# Side-chain replacements in a minibinder against an Hpt domain-containing protein

The target was an Hpt domain-containing protein from Tranquillimonas rosea.

Target sequence: MNRASSQAQFDGQVSAIRDQFLAGLPDRILEMEALCVALRRAPDRGRIDQLGMHLHKIAGIAGSLGYARLGETARRADATVSQAPAEASAAALWHEIEAQVEQCLDDMEDALDALDRSA

Starting binder sequence: SEAEVKKKISNLIVALAINFAELMQELGNEEERKEVLKEYIKAFGMLANYLDDEDSRSVDRIKKRVKNAGIDDSPDISPEELAKIVEIVRSQ

Here is the predicted structure of the unmutated complex.
């Protein structure tokens, strides 16, 4: 009982974290899509920094939950944004991360698709 | 002009996204968050019909979120729906 109960509780906590992450993906996708639409028209450092916040949150957990490519792609884009000097060209910075952001969006959609098939 | 209308719709989408992100950060009640999400997905779905070909991947993902939520996206925005979206943006 003690060890089996503790293991079951731990497994339940990990599953709950994954469920919460996946439940938040629809919102995150929409927020990031809107930023991408805006950035394609007019690169803006503030909106790039908002994307960076999303990438940072993804990078912090996605790999631990089994979403390795999503986590790694988000980590690289987050590093690019975080390490950019304040005076960096917004257009250059956006063009540097755009493909990585698109990959993250595709990987998040893939995660949701896999969830739908397993239900 | 047509170009001016598209620019206004594009700006509205951006403003809507910013308001959505800010509002969702403030809501703690899960039921309220779900209702707000439904309204914002509907608004994004309607506005996505006015996006350019360069946004086609974004449109595909937005429409997928709309379909997944079971919300009917209209091919044309009614004046009432547009006014509602404008008011959401202005509330910031």
């Amino acid at each position: 009982m003690n060890r089996a109960s503790s293991q079951a509780q731990f497994d339940g906590q990990v599953s709950a974290i994954r469920d919460q992450f996946l439940a938040g993906l629809p919102d995150r996708i929409l927020e990031m899509e809107a930023l991408c639409v805006a950035l394609r028209r007019a690169p803006d450092r503030g909106r790039i920094d908002q994307l960076g916040m999303h990438l940072h949150k993804i990078a912090g957990i996605a790999g631990s939950l089994g979403y390795a490519r999503l986590g790694e792609t988000a980590r690289r884009a987050d590093a690019t944004v975080s390490q950019a000097p304040a005076e960096a060209s917004a257009a250059a910075l956006w063009h540097e991360i755009e493909a990585q952001v698109e990959q993250c969006l595709d990987d998040m959609e893939d995660a949701l698709d896999a969830l739908d098939r397993s239900a | 002009s047509e170009a001016e209308v598209k620019k206004k719709i594009s700006n509205l989408i951006v403003a809507l996204a910013i308001n959505f992100a800010e509002l969702m950060q403030e809501l703690g009640n899960e039921e309220e968050r779900k209702e707000v999400l439904k309204e914002y997905i509907k608004a994004f779905g309607m506005l996505a019909n006015y996006l350019d070909d360069e946004d086609s991947r974004s449109v595909d993902r937005i429409k997928k979120r709309v379909k997944n939520a079971g919300i009917d996206d209209s091919p044309d925005i009614s004046p009432e729906e547009l006014a509602k979206i404008v008011e959401i943006v202005r509330s910031q």

All structures and effects on binding were computed, and none has been tested by experiment.

## The second and third helices and their surroundings

When introduced into the starting binder, I41->V, L51->F and N68->D impaired predicted binding. Binder I41 had rested against target L30, while L51 only grazed target V37 and R41, and N68 hardly reached target D116. The mutant could not be placed reliably on the target. Valine may have covered L30 less well, and aspartate may have repelled D116, but neither effect was isolated. The starting design remained the running best.

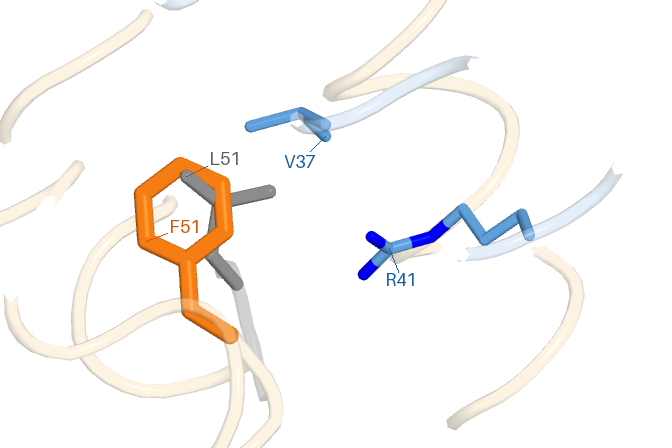
Binder L51->F is shown with the old side chain in gray, the new one in orange, and target V37 and R41 in blue. Here and below, any dashes link polar atoms that lie close in one sampled model; a bond that most other predictions lack is treated as absent in the text.

With S10->Y, E54->Y and K64->R, predicted binding came out much weaker than for the running best. Binder S10 had hydrogen-bonded to target R41, E54 lay at the fringe of target R40 and R41, and K64 formed salt bridges with target E109 and D113. The new contacts were uncertain. Since arginine preserved the charge at position 64, crowding by the tyrosines was one possible cause.

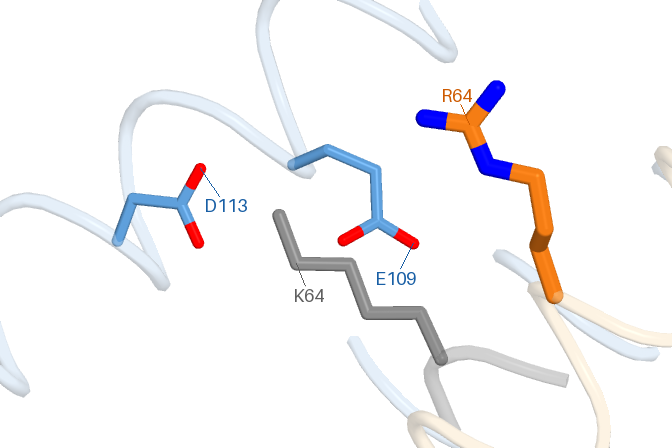
Binder K64->R is overlaid on the earlier design's pose, beside target E109 and D113.

Taken on its own, I62->M appeared to strongly disfavor binding in the model. Binder I62, in the third helix, had packed against target E33, and no dependable bound arrangement emerged with methionine. Both side chains are hydrophobic, so the site may prefer a compact, branched shape to a longer, flexible one.

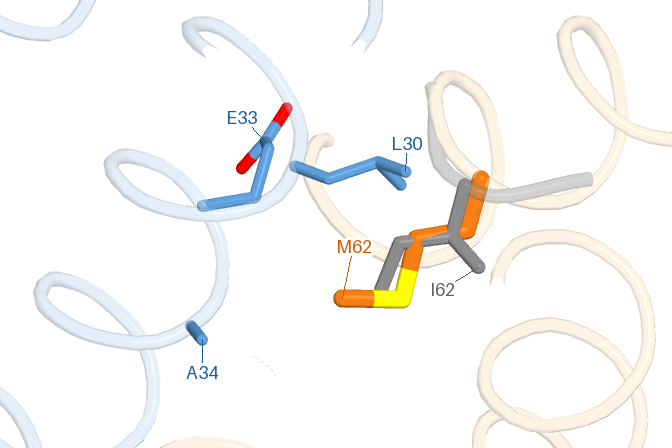
Binder I62->M is shown with target L30, E33 and A34.

When introduced into this binder, L37->V greatly impaired predicted binding. Binder L37, in the second helix, had lain against target D27. Valine has a shorter reach, but the mutant's position on the target was unresolved, and the contacts did not explain so large a loss.

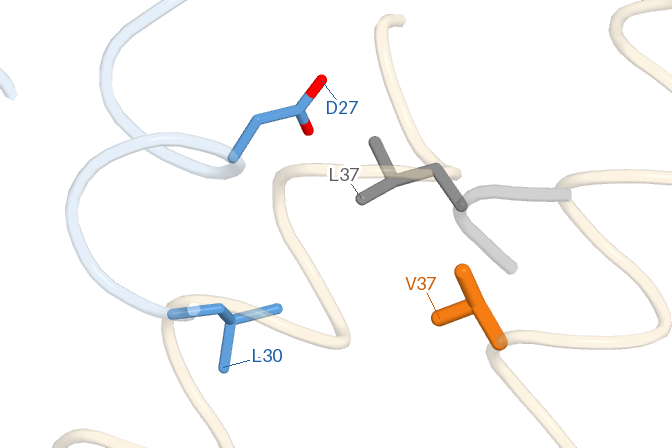
Binder L37->V is overlaid on the earlier design's pose, beside target D27 and L30.

## The first helix and the polar face of the third

With N11->D, I13->A and Q25->A, predicted binding came out stronger than for the running best. None of these first-helix residues had touched the target consistently, but the new A25 met target Q50. Binder A17, I18 and A21 gained packing against target V37, A38 and L35, respectively, while S10 lost its hydrogen bond to target R41 and V14 left target A38. Smaller side chains may have let the helix settle differently, although no single replacement could be credited. All three were carried forward.

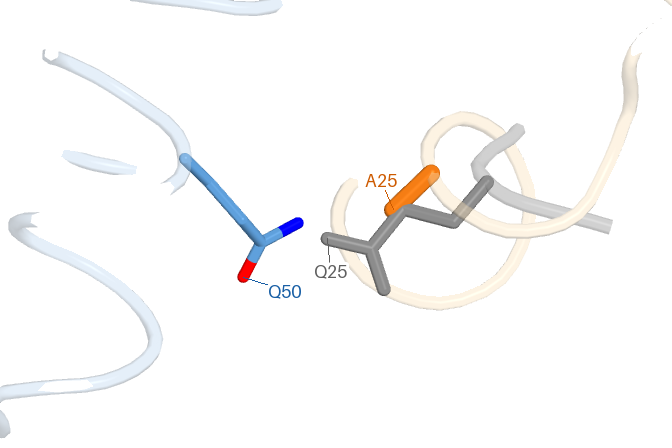
Binder Q25->A is shown near target Q50, with the old binder overlaid on the new pose.

Taken together, K7->E, I18->E and S58->Y appeared to strongly disfavor modeled binding. Binder K7 had made no lasting contact, but I18 had packed against target A38 and R47, and S58 had hydrogen-bonded to target E33 and R40. No reliable complex was obtained. A charge at a packing position and a large ring in a small polar site were both plausible liabilities.

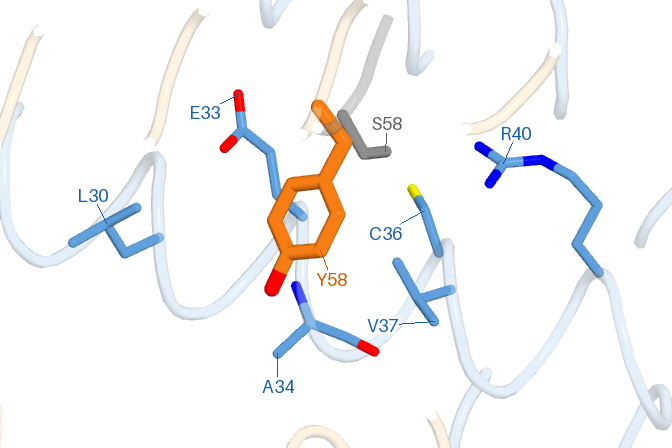
Binder S58->Y is shown with target residues including E33, V37 and R40.

When introduced into the running best, E22->W, R61->K and K64->A severely impaired predicted binding. Binder E22 had paired with target R47, K64 with target E109 and D113, and R61 with target E33, E102 and D106. The new geometry was uncertain, but tryptophan and alanine cannot form salt bridges, and lysine spans neighboring carboxylates less readily than arginine. Lost charge pairing probably contributed.

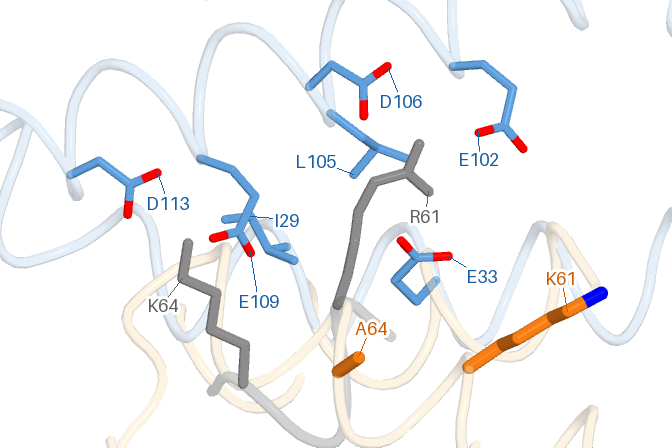
Binder R61->K and K64->A are overlaid on the earlier design's pose, near target E33, E102, D106, E109 and D113.

With I18->F, L51->M and R65->I, computed binding came out far weaker than for the running best. Binder F18 still touched target R47 but no longer A38, and M51 retained leucine's contact with target V37. Binder I65 preserved the packing against target P26, I29 and L30 but gave up the salt bridge to target E109, which binder R57 picked up. Either lost contact could have mattered, and the new pairing apparently did not compensate.

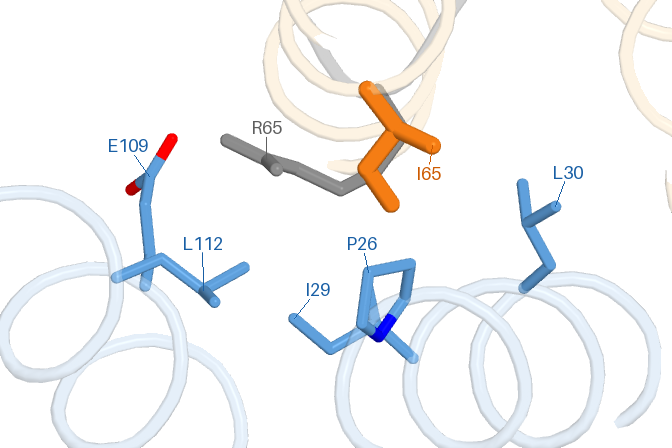
Binder R65->I is shown with target P26, I29, L30, E109 and L112.

As a group, F20->A, A21->L and L51->F appeared to strongly disfavor binding in the model. Binder F20 had covered target L30, E31 and A34, and L51 had touched target V37. Binder A21 had sat against target L35, with a backbone hydrogen bond to target Q50. The mutant had no well-defined placement. Removing the ring may have left a gap, while leucine at position 21 may have obstructed a close approach.

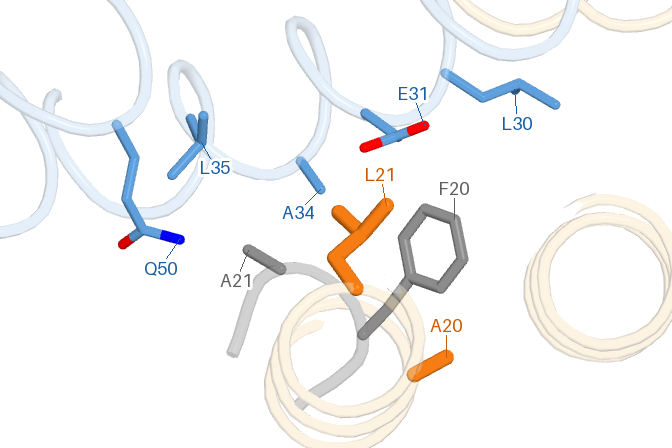
Binder A21->L and F20->A are overlaid on the earlier design's pose, near target L30, E31, A34, L35 and Q50.

When introduced alone, R61->N greatly impaired predicted binding. Besides its salt bridges to target E33, E102 and D106, binder R61 had packed along target E33, L105 and E109. The contacts of asparagine could not be established, but this short, neutral side chain probably lacked both the reach and the charge for the acidic patch.

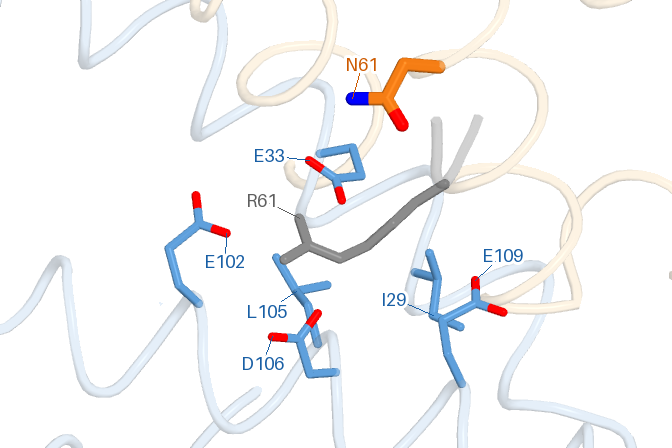
Binder R61->N is overlaid on the earlier design's pose, near target E33, E102, L105, D106 and E109.

## The loop before the third helix and nearby helical sites

With D55->E, predicted binding came out much weaker than for the running best. Binder D55 had formed salt bridges with target R40 and R41, whereas E55 paired with and leaned on R40 alone. Binder E54 also lost its salt bridge to target R41, although binder D11 gained one. Because the charge was unchanged, the added length probably upset the loop's fit to these arginines.

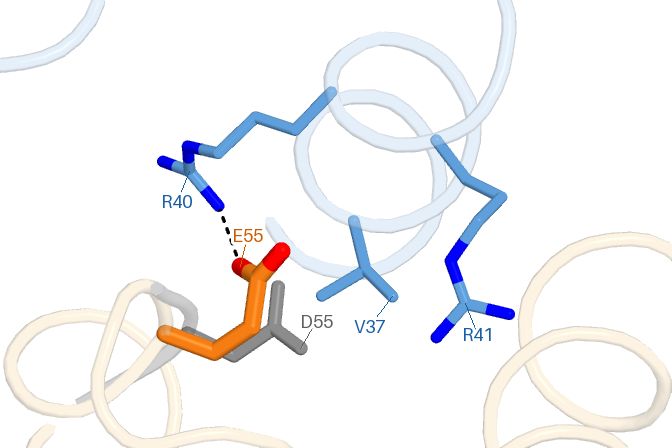
Binder D55->E is shown with target V37, R40 and R41.

Taken together, I41->Y, S58->F and R65->K appeared to strongly disfavor modeled binding. Binder I41 and R65 had both contacted target L30, and R65 had also paired with target E109. The model gave no trustworthy view of the new contacts. Phenylalanine could not supply serine's side-chain hydrogen bonds to target E33 and R40, but its share of the loss could not be separated from the changes around target L30.

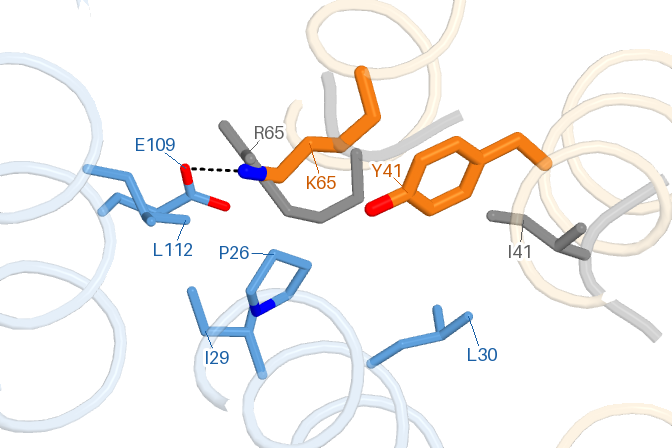
Binder R65->K and I41->Y are shown with target P26, I29, L30, E109 and L112.

When introduced into the running best, D52->P improved predicted binding. This loop position exchanged a salt bridge with target R41 for packing against the same residue. Binder E54 also gained packing against target R41, and binder D55 against target V37. Proline restricts the backbone and may have held the loop in a shape worth more than the lost charge pair. The replacement was carried forward.

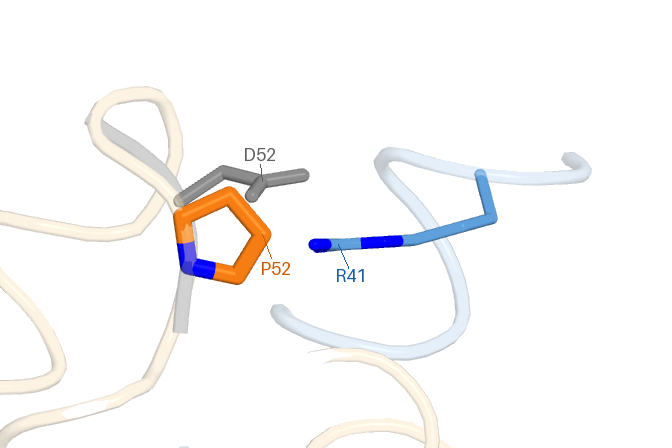
Binder D52->P is shown with target R41.

With R57->K, S58->T and D76->P, computed binding came out far weaker than for the running best. Binder K57 kept the salt bridge to target D106, and T58 kept the hydrogen bonds to target E33 and R40 while adding packing against E33. Loop position 76 had no persistent target contact before or after. However, binder D55 lost its packing against target V37, as did binder I62 against target E33. Threonine's extra methyl group may have displaced its neighbors, but these modest shifts did not fully explain the drop.

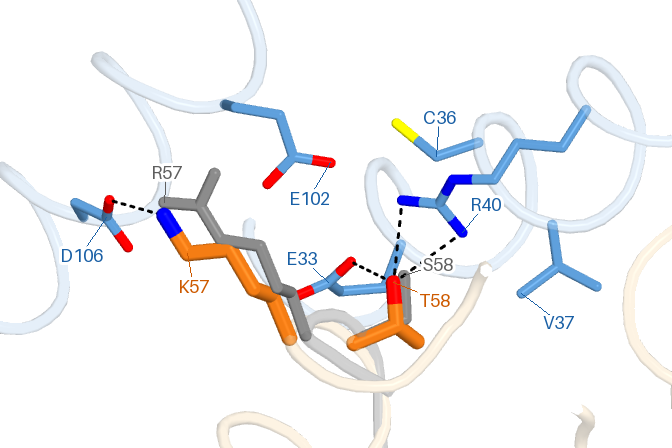
Binder S58->T and R57->K are shown with target residues including E33, R40, E102 and D106.

## Helical contacts around target E33 and A34

As a group, S10->G, A17->H and L37->V appeared to strongly favor binding in the model. Binder position 10 had no stable target contact either way, and H17 lay against target A34 and V37 as alanine had. The binder's new V37 kept contact with target D27 but not L30. Packing was also lost between binder D55 and target V37, and between binder I62 and target L30.

Histidine may have filled its site more fully, but the contacts did not account for the gain. L37->V alone had been strongly unfavorable in the starting design, so its effect either depended on the surrounding sequence or was outweighed here. All three replacements were carried forward.

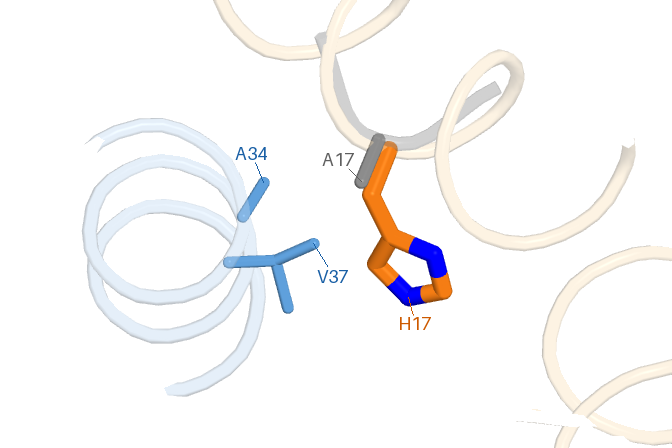
Binder A17->H is shown with target A34 and V37.

When introduced into this binder, H17->F, R57->N and R61->Y severely impaired predicted binding. Binder H17 had packed against target A34 and V37, R57 now only brushed target E102, and R61 still bridged target E33, E102 and D106. The mutant's binding geometry was unresolved. Losing binder R61 was a likely cause, given the result for R61->N, although the other replacements may have contributed.

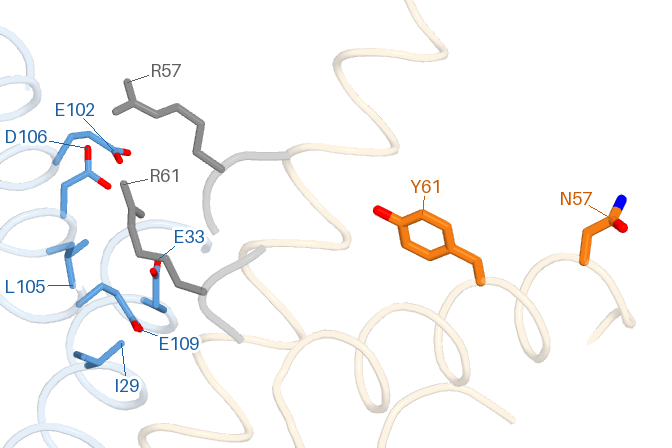
Binder R61->Y and R57->N are overlaid on the earlier design's pose, near target E33, E102, L105, D106 and E109.

## The interface as a whole

The best design overall combined S10->G, N11->D, I13->A, A17->H, Q25->A, L37->V and D52->P, and its predicted binding was much stronger than that of the starting design.

Final binder sequence: SEAEVKKKIGDLAVALHINFAELMAELGNEEERKEVVKEYIKAFGMLANYLPDEDSRSVDRIKKRVKNAGIDDSPDISPEELAKIVEIVRSQ

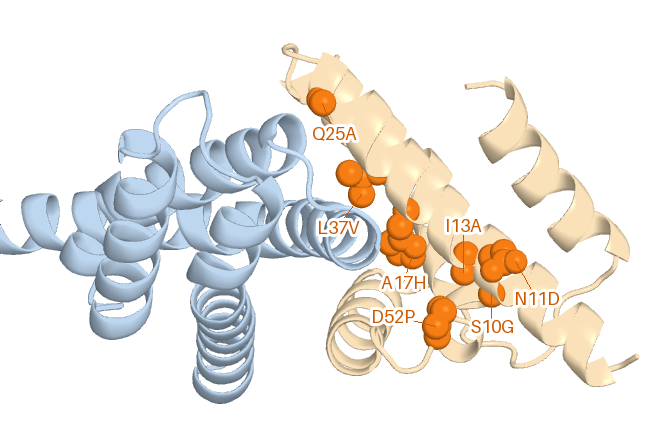
The final complex is shown with the target in pale blue, the binder in pale orange, and side chains that differ from the start as orange spheres.

The predictions favored a packed center flanked by complementary charges. In the confidently modeled final interface, the binder's hydrophobic F20, I41 and F44 gathered around target L30, and its branched I62 rested on target E33. Binder H17, I18 and A21 covered target A34, L35, V37 and A38. Histidine at position 17 and alanine at 25 were favored, though only in combination with other replacements.

Opposite the target's acidic patch, the predictions favored long, basic side chains: most clearly binder R61 against target E33, E102 and D106, supported by K64 against target D113 and R65 against target E109. Target R40 and R41 were best matched by a binder loop with proline at 52, glutamate at 54 and the shorter aspartate at 55. The binder's small, polar S58 linked target E33 and R40, and its acidic E22 paired with target R47.

The single replacements argued against shortening and neutralizing binder R61, lengthening D55, or exchanging I62 for methionine. Less directly, the combined mutants argued against added bulk at binder positions 21 and 58, replacing I18 or R65, and removing the ring of F20. Preserving charge or hydrophobicity was often not enough to preserve predicted binding when side-chain shape changed.